# Side-chain swaps in a minibinder against molybdopterin synthase

The target is the catalytic subunit of molybdopterin synthase from Alphaproteobacteria.

Target sequence: MHINITKDDFDVNAELYKFNQNISNHGAVSIFIGKVRPEQDLKSMQIDCYPEMAQKEVRNIAEISSAKWSLDAVTVVHRYGLLKPNDNIVIVITGSGHRSDCMKANEFIMDFLKSAAPFWKKEIYSDKEIWIEQNQGDLEKLYEWNKI

Starting binder sequence: NRLREEFEELFSKVMIEAIITGNRDIQRLHQKVKQKFHKVEQFSDEELEEIIEELEEEFEEILSQ

Predicted structure:
């Protein structure tokens, strides 16, 4: 599995190409790309993390996801630092023998990244800065995975 | 830093327990732990020891129910 917590931008096509080079036994591949929404007056988004900790925790969840859905491979690249509208934030690529498994695993990983993962997001506008509070709906989505 | 590593371990334990069990008290504790961890570098060693101890006690209390 490939986990990269980085300030650097990444190339979606390059990540997919690397993913396919390492695996020859996929029935299905699922890809999710998260980007900074170009909201009115949004100047930037700051994503805080402690990179080594984030690396470890994302790896832990990727391992849980891989075991639960029998994944052949997982890639997670997640950025931190100062991002601009339309910048890539994250790519999650999952591969498995079956469509349902890779799609569910990808959704679980994203539900984790959006809620429980040790990232803190601040939106910077022309006239204000707002730390994004944890959305209860996102938390509920994550925690419902224990029922499956 | 040893205290930092202890806090990271606590974060991971509480997070995993919340996800695996679906226990709502643990879910609330995890959010409290995450909020405190955001500012971990702003605490003195003495403050950090107290924070870790209080959170660990709360975790054990929930688990004993």
């Amino acid at each position: 599995m490939h986990i990269n917590i980085t300030k650097d931008d990444f190339d979606v096509n390059a990540e997919l190409y690397k993913f396919n080079q390492n695996i020859s036994n996929h029935g299905a591949v699922s890809i999710f790309i998260g980007k900074v929404r170009p909201e009115q007056d949004l100047k930037s988004m700051q994503i805080d993390c402690y990179p080594e900790m984030a690396q470890k925790e994302v790896r832990n969840i990727a391992e849980i996801s891989s075991a639960k859905w029998s994944l052949d491979a997982v890639t997670v690249v997640h950025r931190y630092g100062l991002l601009k509208p339309n910048d890539n934030i994250v790519i999650v690529i999952t591969g498995s023998g079956h469509r349902s498994d890779c799609m569910k695993a990808n959704e679980f990983i994203m539900d984790f990244l959006k809620s429980a993962a040790p990232f803190w997001k601040k939106e910077i506008y022309s006239d204000k800065e707002i730390w994004i509070e944890q959305n209860q709906g996102d938390l509920e989505k994550l925690y419902e995975w224990n029922k499956i | 830093n040893r205290l930092r590593e202890e806090f990271e371990e606590l974060f991971s334990k509480v997070m995993i327990e919340a996800i695996i069990t679906g226990n709502r008290d643990i879910q609330r504790l995890h959010q409290k732990v995450k909020q405190k961890f955001h500012k971990v570098e702003q605490f003195s060693d003495e403050e950090l020891e107290e924070i870790i101890e209080e959170l660990e006690e709360e975790f054990e209390e929930i688990l004993s129910q």

Every structure and every effect on binding described here is a computational prediction, not a measurement.

## Variant 1: Arg4Met

Arg4, in the binder's first helix, rests against the target's Tyr50. With methionine in its place, the variant scores below the baseline, which at this point is the starting design.

Met4 still meets Tyr50, but binder residues His38 and Glu41 lose their contacts with that tyrosine, so the cost may be indirect.

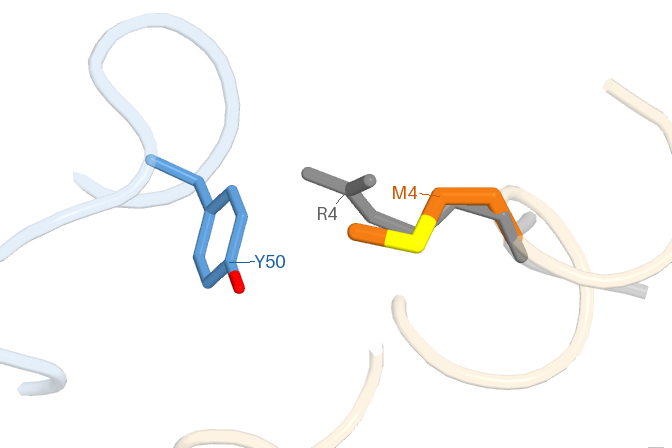
Arg4Met beside target Tyr50, with the old side chain in gray, the new one in orange and the target in blue. Throughout, dashed lines are the polar contacts of just the one model drawn; the description keeps to bonds found in a majority of the models.

## Variant 2: Phe37Trp

Phe37, in the binder's second helix, sits against target Tyr50, Met53 and Trp120. The tryptophan variant is expected to be a much weaker binder.

Trp37 keeps all three partners, but the neighboring His38 loses its hydrogen bond to target Asp48. The double ring is probably too bulky to fit without disturbing its surroundings.

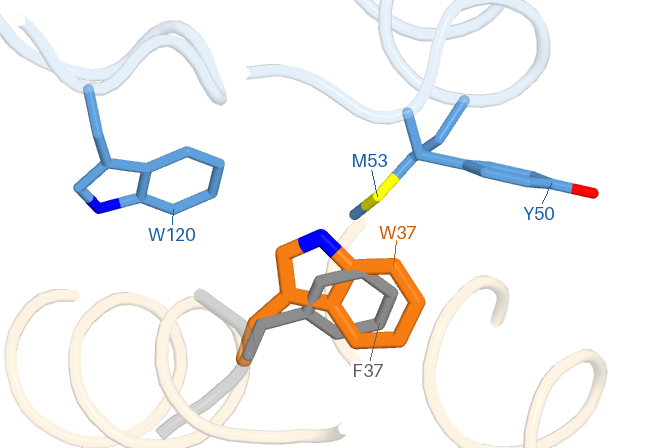
Phe37Trp with target Tyr50, Met53 and Trp120.

## Variant 3: Glu8Asp

Glu8, in the first helix, lies against target Met53, and aspartate offers the same charge on a shorter side chain. The swap scores below the baseline.

Asp8 still touches Met53. Elsewhere, binder Phe37 gains target Pro118, while Thr21 loses a backbone hydrogen bond to target Asn146. Aspartate's poorer fit to a helix may contribute to the drop.

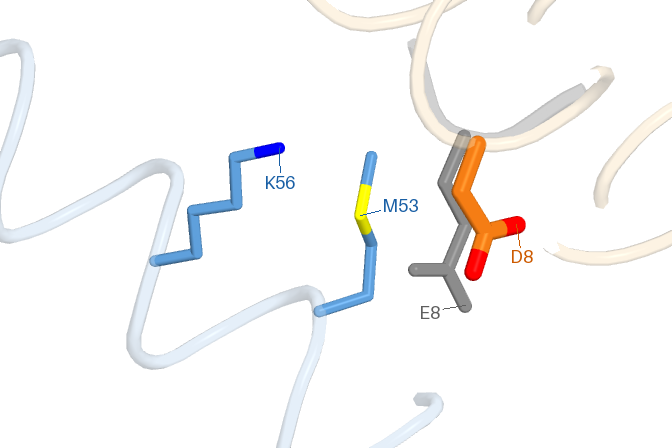
Glu8Asp with target Met53 and Lys56.

## Variant 4: Phe37Tyr

This swap adds a hydroxyl to the ring that contacts target Tyr50, Met53 and Trp120. The variant scores about level with the baseline, and Phe37 stays.

Tyr37 holds Tyr50 and Met53 but lets go of Trp120. A ring of similar size seems to fill the site about as well.

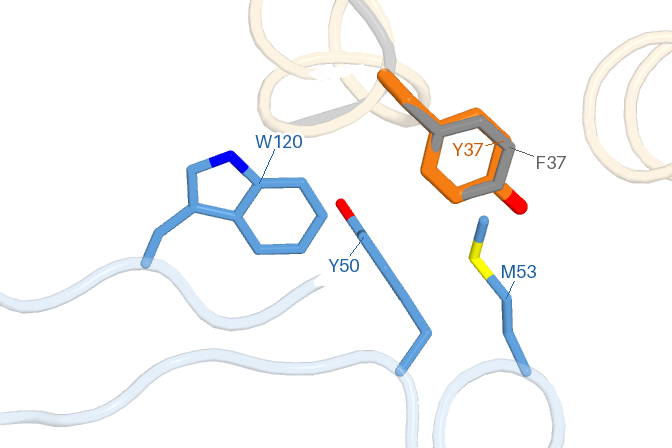
Phe37Tyr with target Tyr50, Met53 and Trp120.

## Variant 5: Phe37Val

Here a small, branched side chain replaces the same ring among target Tyr50, Met53 and Trp120. Predicted binding is essentially unchanged, and the swap is not kept.

Val37 reaches all three residues and adds a backbone hydrogen bond to Tyr50, while binder Glu9 forms a salt bridge with target Lys56. The position apparently does not require an aromatic ring.

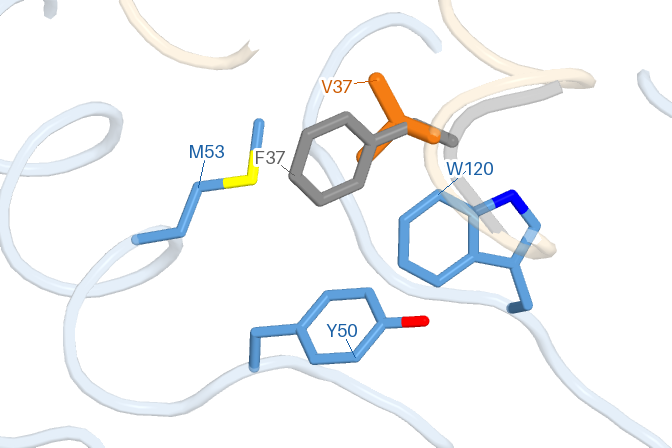
Phe37Val with target Tyr50, Met53 and Trp120.

## Variant 6: Glu8His

Histidine replaces the glutamate that leans on target Met53. The result falls far below the baseline.

His8 keeps Met53, but the first helix loses other contacts: Arg4 with target Tyr50, Phe11 with Glu57, and Met15 with Ile61. The ring may unseat this helix, at a cost that new hydrogen bonds from the second helix do not repay.

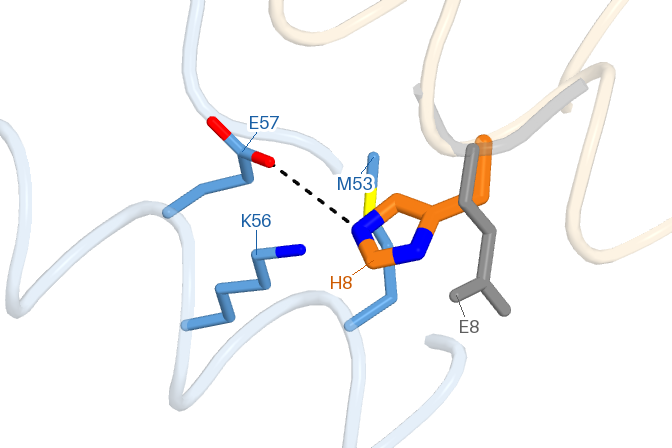
Glu8His with target Met53, Lys56 and Glu57.

## Variant 7: Glu41Pro

Glu41, late in the second helix, contacts target Tyr50. With proline here, a much weaker binder is expected.

Pro41 only grazes Tyr50. Despite some gains elsewhere, binder Phe11 and Met15 lose target Glu57 and Ile61, respectively. Proline lacks the backbone NH that a helix uses for hydrogen bonding, so it plausibly distorts the binder.

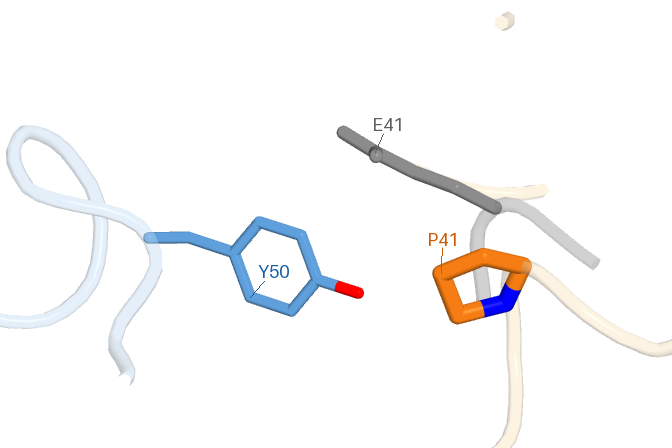
Glu41Pro with target Tyr50.

## Variant 8: Gln31Ala

Gln31, in the second helix, touches target Leu139. Trimming it to alanine leaves the variant roughly even with the baseline, so glutamine remains.

Ala31 gives up Leu139 and merely brushes target Gln134. The lost contact seems to contribute little in this design.

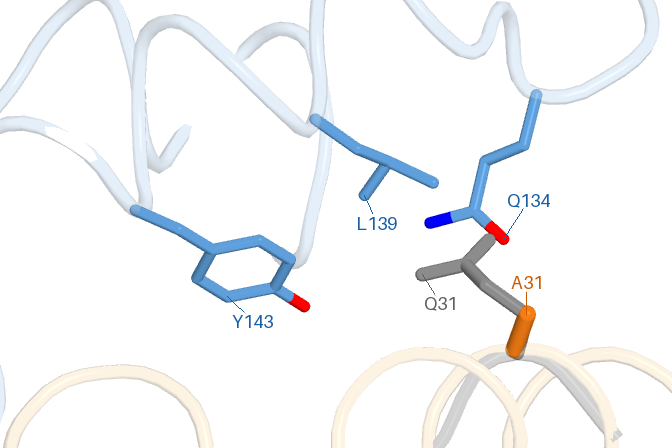
Gln31Ala with target Gln134, Leu139 and Tyr143.

## Variant 9: Ile20Gln

Ile20, near the end of the first helix, makes only a glancing contact with target Asn146. Glutamine scores about the same and is not adopted.

Gln20 is just as loosely engaged, skimming target Ile64 and Asn146. So little contact probably explains why polarity hardly matters here.

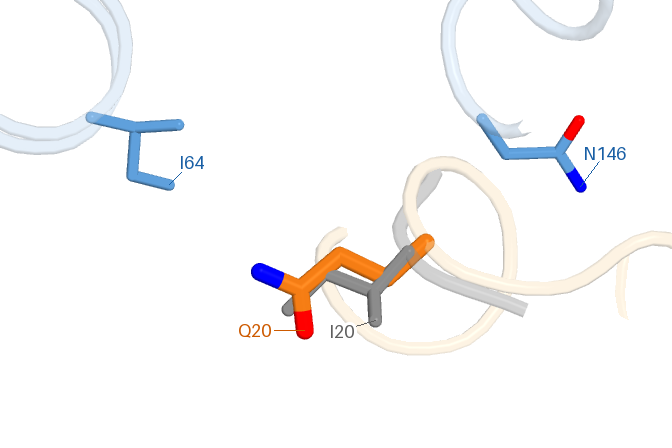
Ile20Gln with target Ile64 and Asn146.

## Variant 10: Ile19Ala

Ile19, in the first helix, presses against target Phe108 and Leu142. The alanine variant scores above the baseline and replaces it.

Ala19 contacts target Phe112 instead and makes a backbone hydrogen bond to Asn146, as binder Met15 and Thr21 give up those respective contacts. Binder Ile16 now reaches target Asn60, Arg24 reaches Tyr143, and Gln27 reaches Leu142. Isoleucine may have acted as a wedge whose removal lets both helices settle. A hydrophobic contact can cost more than it gives if it holds its neighbors away.

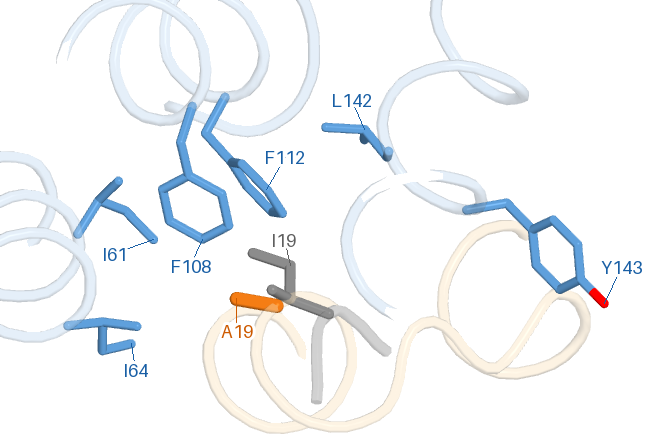
Ile19Ala with target Ile61, Ile64, Phe108, Phe112, Leu142 and Tyr143.

## Variant 11: Lys34Met

Lys34, in the second helix, hydrogen-bonds to the backbone of target Ser115, Ala117 and Phe119. It also lies along Trp120 and shares a backbone hydrogen bond with it. Methionine scores below the baseline, which now carries Ala19.

Met34 keeps both Trp120 interactions and touches Ala117 and Pro118, but the other hydrogen bonds vanish. It seems to mimic lysine's hydrocarbon stem while offering nothing in place of the amino group, a good partner for backbone carbonyls.

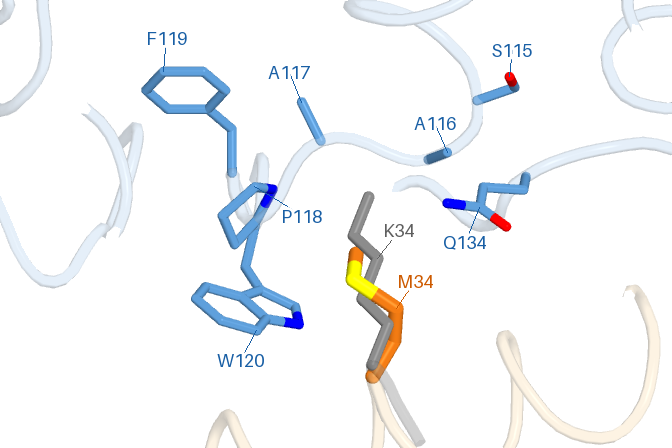
Lys34Met with target Ser115 through Trp120 and Gln134.

## Variant 12: Glu8Met

The binder's Glu8, beside target Met53, becomes a nonpolar residue of similar length. This variant is expected to be a weaker binder.

Met8 retains Met53, while binder Val40 loses target Tyr50. Aspartate, histidine and methionine all keep the Met53 contact and all fare worse, which suggests that glutamate's charge and length matter together, though the contacts do not show how.

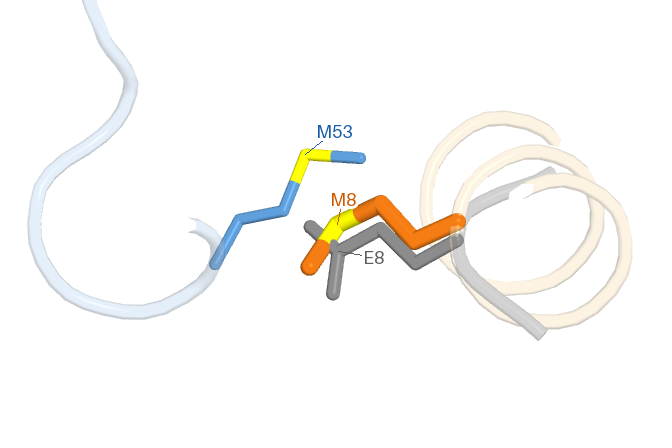
Glu8Met with target Met53.

## Variant 13: Arg4Ile

Isoleucine replaces the arginine that rests on target Tyr50. The variant ties approximately with the baseline, and Arg4 is retained.

Ile4 has no lasting contact with the target, so touching Tyr50 from here appears dispensable. That fits an indirect cost for Arg4Met, although the two swaps are made on different baselines.

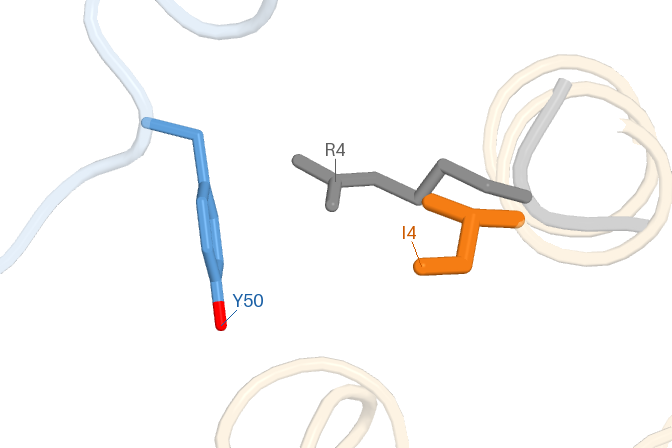
Arg4Ile with target Tyr50.

## Variant 14: Met15His

Met15, in the first helix, lies across target Glu57 and Ile61. Histidine here scores far below the baseline.

His15 keeps both contacts and even adds a hydrogen bond to Glu57, so the contacts do not explain the drop. One possibility is that burying a rigid, polar ring beside Ile61 costs more than the bond returns.

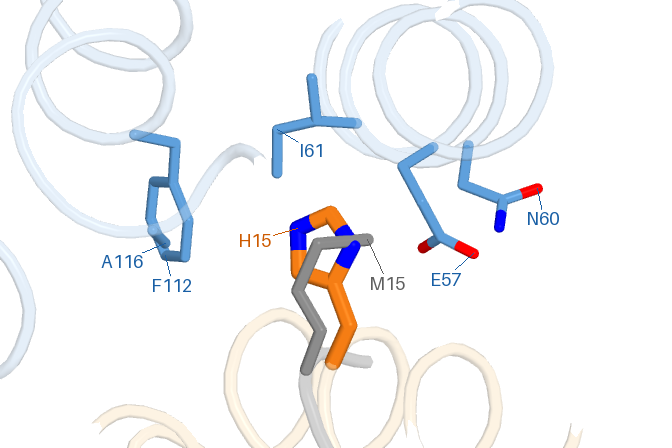
Met15His with target Glu57, Asn60, Ile61, Phe112 and Ala116.

## Variant 15: Phe37Ser

Serine takes the place of the ring that meets target Tyr50, Met53 and Trp120. The prediction is a much weaker binder.

Ser37 touches only Trp120, and binder Lys34 loses its hydrogen bonds to target Phe119 and Trp120. Given that tyrosine and valine are tolerated on the earlier baseline and tryptophan is not, the site seems to need moderate nonpolar bulk, which serine lacks.

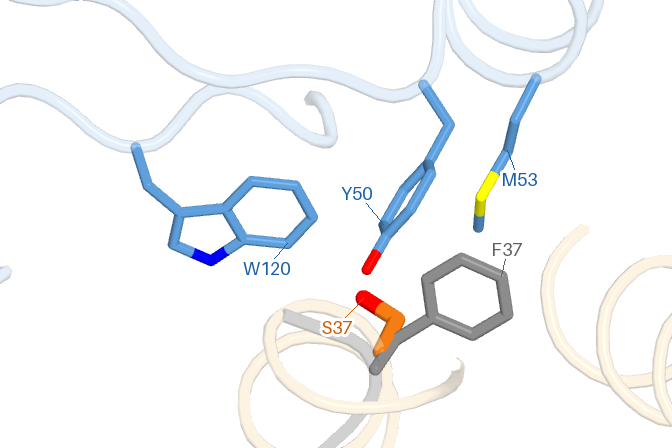
Phe37Ser with target Tyr50, Met53 and Trp120.

## Variant 16: Ser12Arg

Ser12, in the first helix, hydrogen-bonds to target Glu57, and arginine brings a positive charge toward that acid. The swap scores far below the baseline.

Arg12 forms a salt bridge with Glu57 but also comes close to the target's positive Lys56. Binder Phe11, Met15 and Ile16 lose target Glu57, Ile61 and Asn60, respectively. Repulsion and crowding probably outweigh the salt bridge and the contacts gained elsewhere.

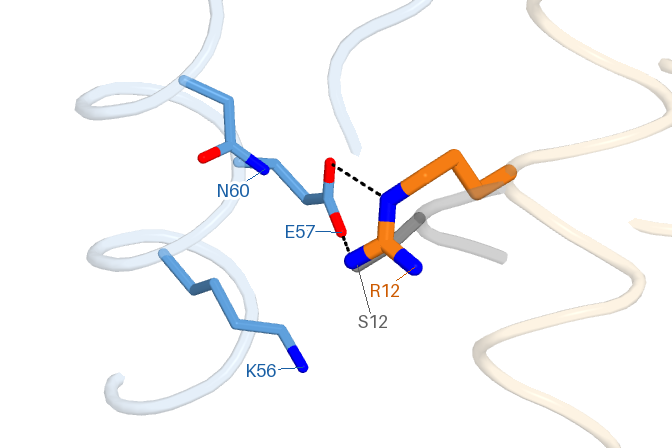
Ser12Arg with target Lys56, Glu57 and Asn60.

## Variant 17: Phe11Glu

Phe11, in the first helix, nestles among target Met53, Glu57 and Pro118. The glutamate variant is expected to bind far more weakly.

Glu11 retains packing only with Met53 and puts a negative charge near Glu57, which loses its hydrogen bond to binder Ser12. Lost nonpolar surface and charge repulsion likely act together.

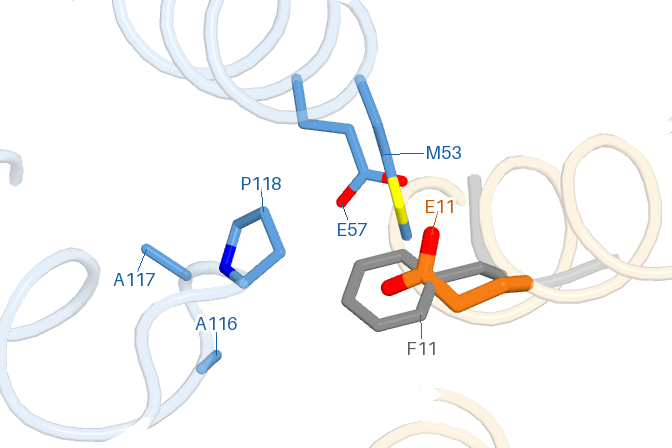
Phe11Glu with target Met53, Glu57, Ala116, Ala117 and Pro118.

## Variant 18: Lys34Gly

Glycine removes the side chain that bonds to the backbone of target Ser115, Ala117 and Phe119 and lies along Trp120. This variant lands far below the baseline.

Gly34 scarcely reaches Trp120, and binder Phe11, Arg24 and Gln27 also lose contacts. The penalty exceeds methionine's, probably because both stem and amino group are gone and glycine also loosens helices.

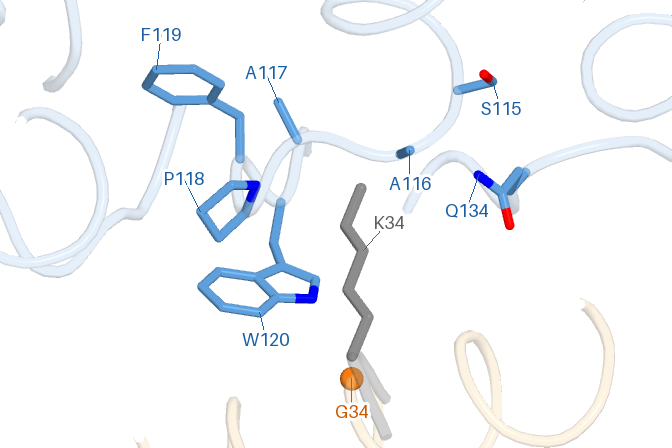
Lys34Gly with target Ser115 through Trp120 and Gln134.

## Variant 19: Gln27Ile

Gln27, in the second helix, sits against target Leu142 and Tyr143. The isoleucine variant is expected to be a stronger binder and becomes the baseline.

Ile27 has the same partners, and its nonpolar side chain probably suits a leucine and an aromatic ring better than an amide does. Binder Ala19 and Ile20 now meet target Ile64, and Ile20 gains a backbone hydrogen bond to Lys68. In exchange, binder Lys34 loses its bond to target Ser115, and Val40 leaves Tyr50.

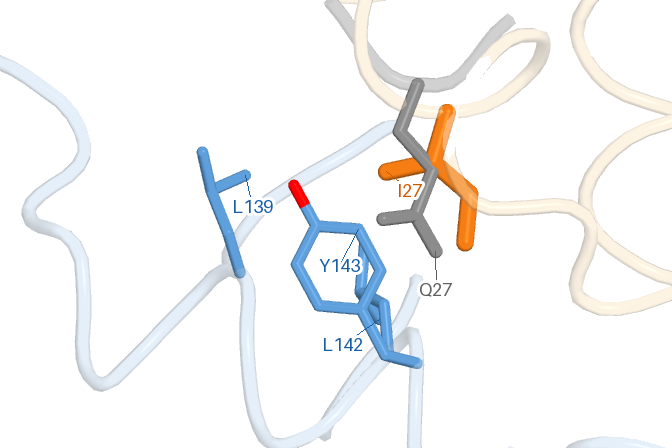
Gln27Ile with target Leu139, Leu142 and Tyr143.

## The final design

The best design is Ile19Ala + Gln27Ile, which scores far above the starting binder and has a confidently predicted interface.

Final binder sequence: NRLREEFEELFSKVMIEAAITGNRDIIRLHQKVKQKFHKVEQFSDEELEEIIEELEEEFEEILSQ

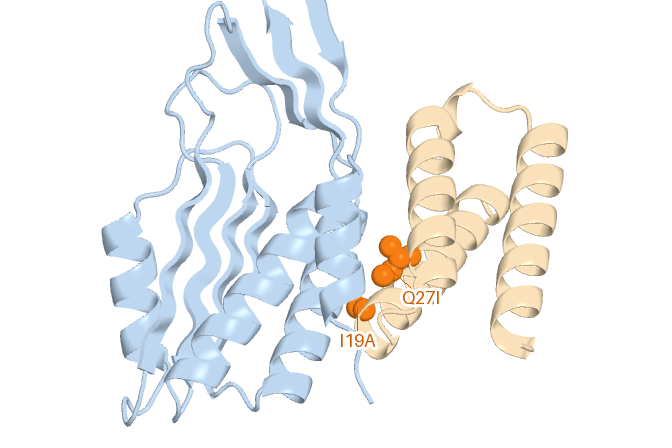
The final complex, with the target in pale blue, the binder in pale orange and the side chains of Ala19 and Ile27 as orange spheres.

## What this target wants from a binder

On the binder's first helix, the predictions favor nonpolar side chains at two central positions: Phe11 against target Met53, Glu57 and Pro118, and Met15 against Glu57, Ile61 and Ala116. Around them, they favor glutamate at position 8, a small hydrogen-bonding residue at 12 facing target Glu57, and a small nonpolar residue at 19 facing Ile64 and Phe112.

On the second helix, they favor a hydrophobic residue at 27 against target Leu142 and Tyr143, and a lysine at 34 that bonds to the target's loop backbone while lying along Trp120. Position 37 does best with moderate nonpolar bulk among target Tyr50, Met53 and Trp120. Positions 20 and 31 each tolerate the one swap tried on the starting design, and position 4 accepts isoleucine but not methionine.

The predictions disfavor placing a like charge next to target Lys56 or Glu57, histidine at binder position 8 or 15, and tryptophan or serine at 37. They also argue against removing lysine's amino group at 34 and against helix breakers, whether glycine at 34 or proline at 41.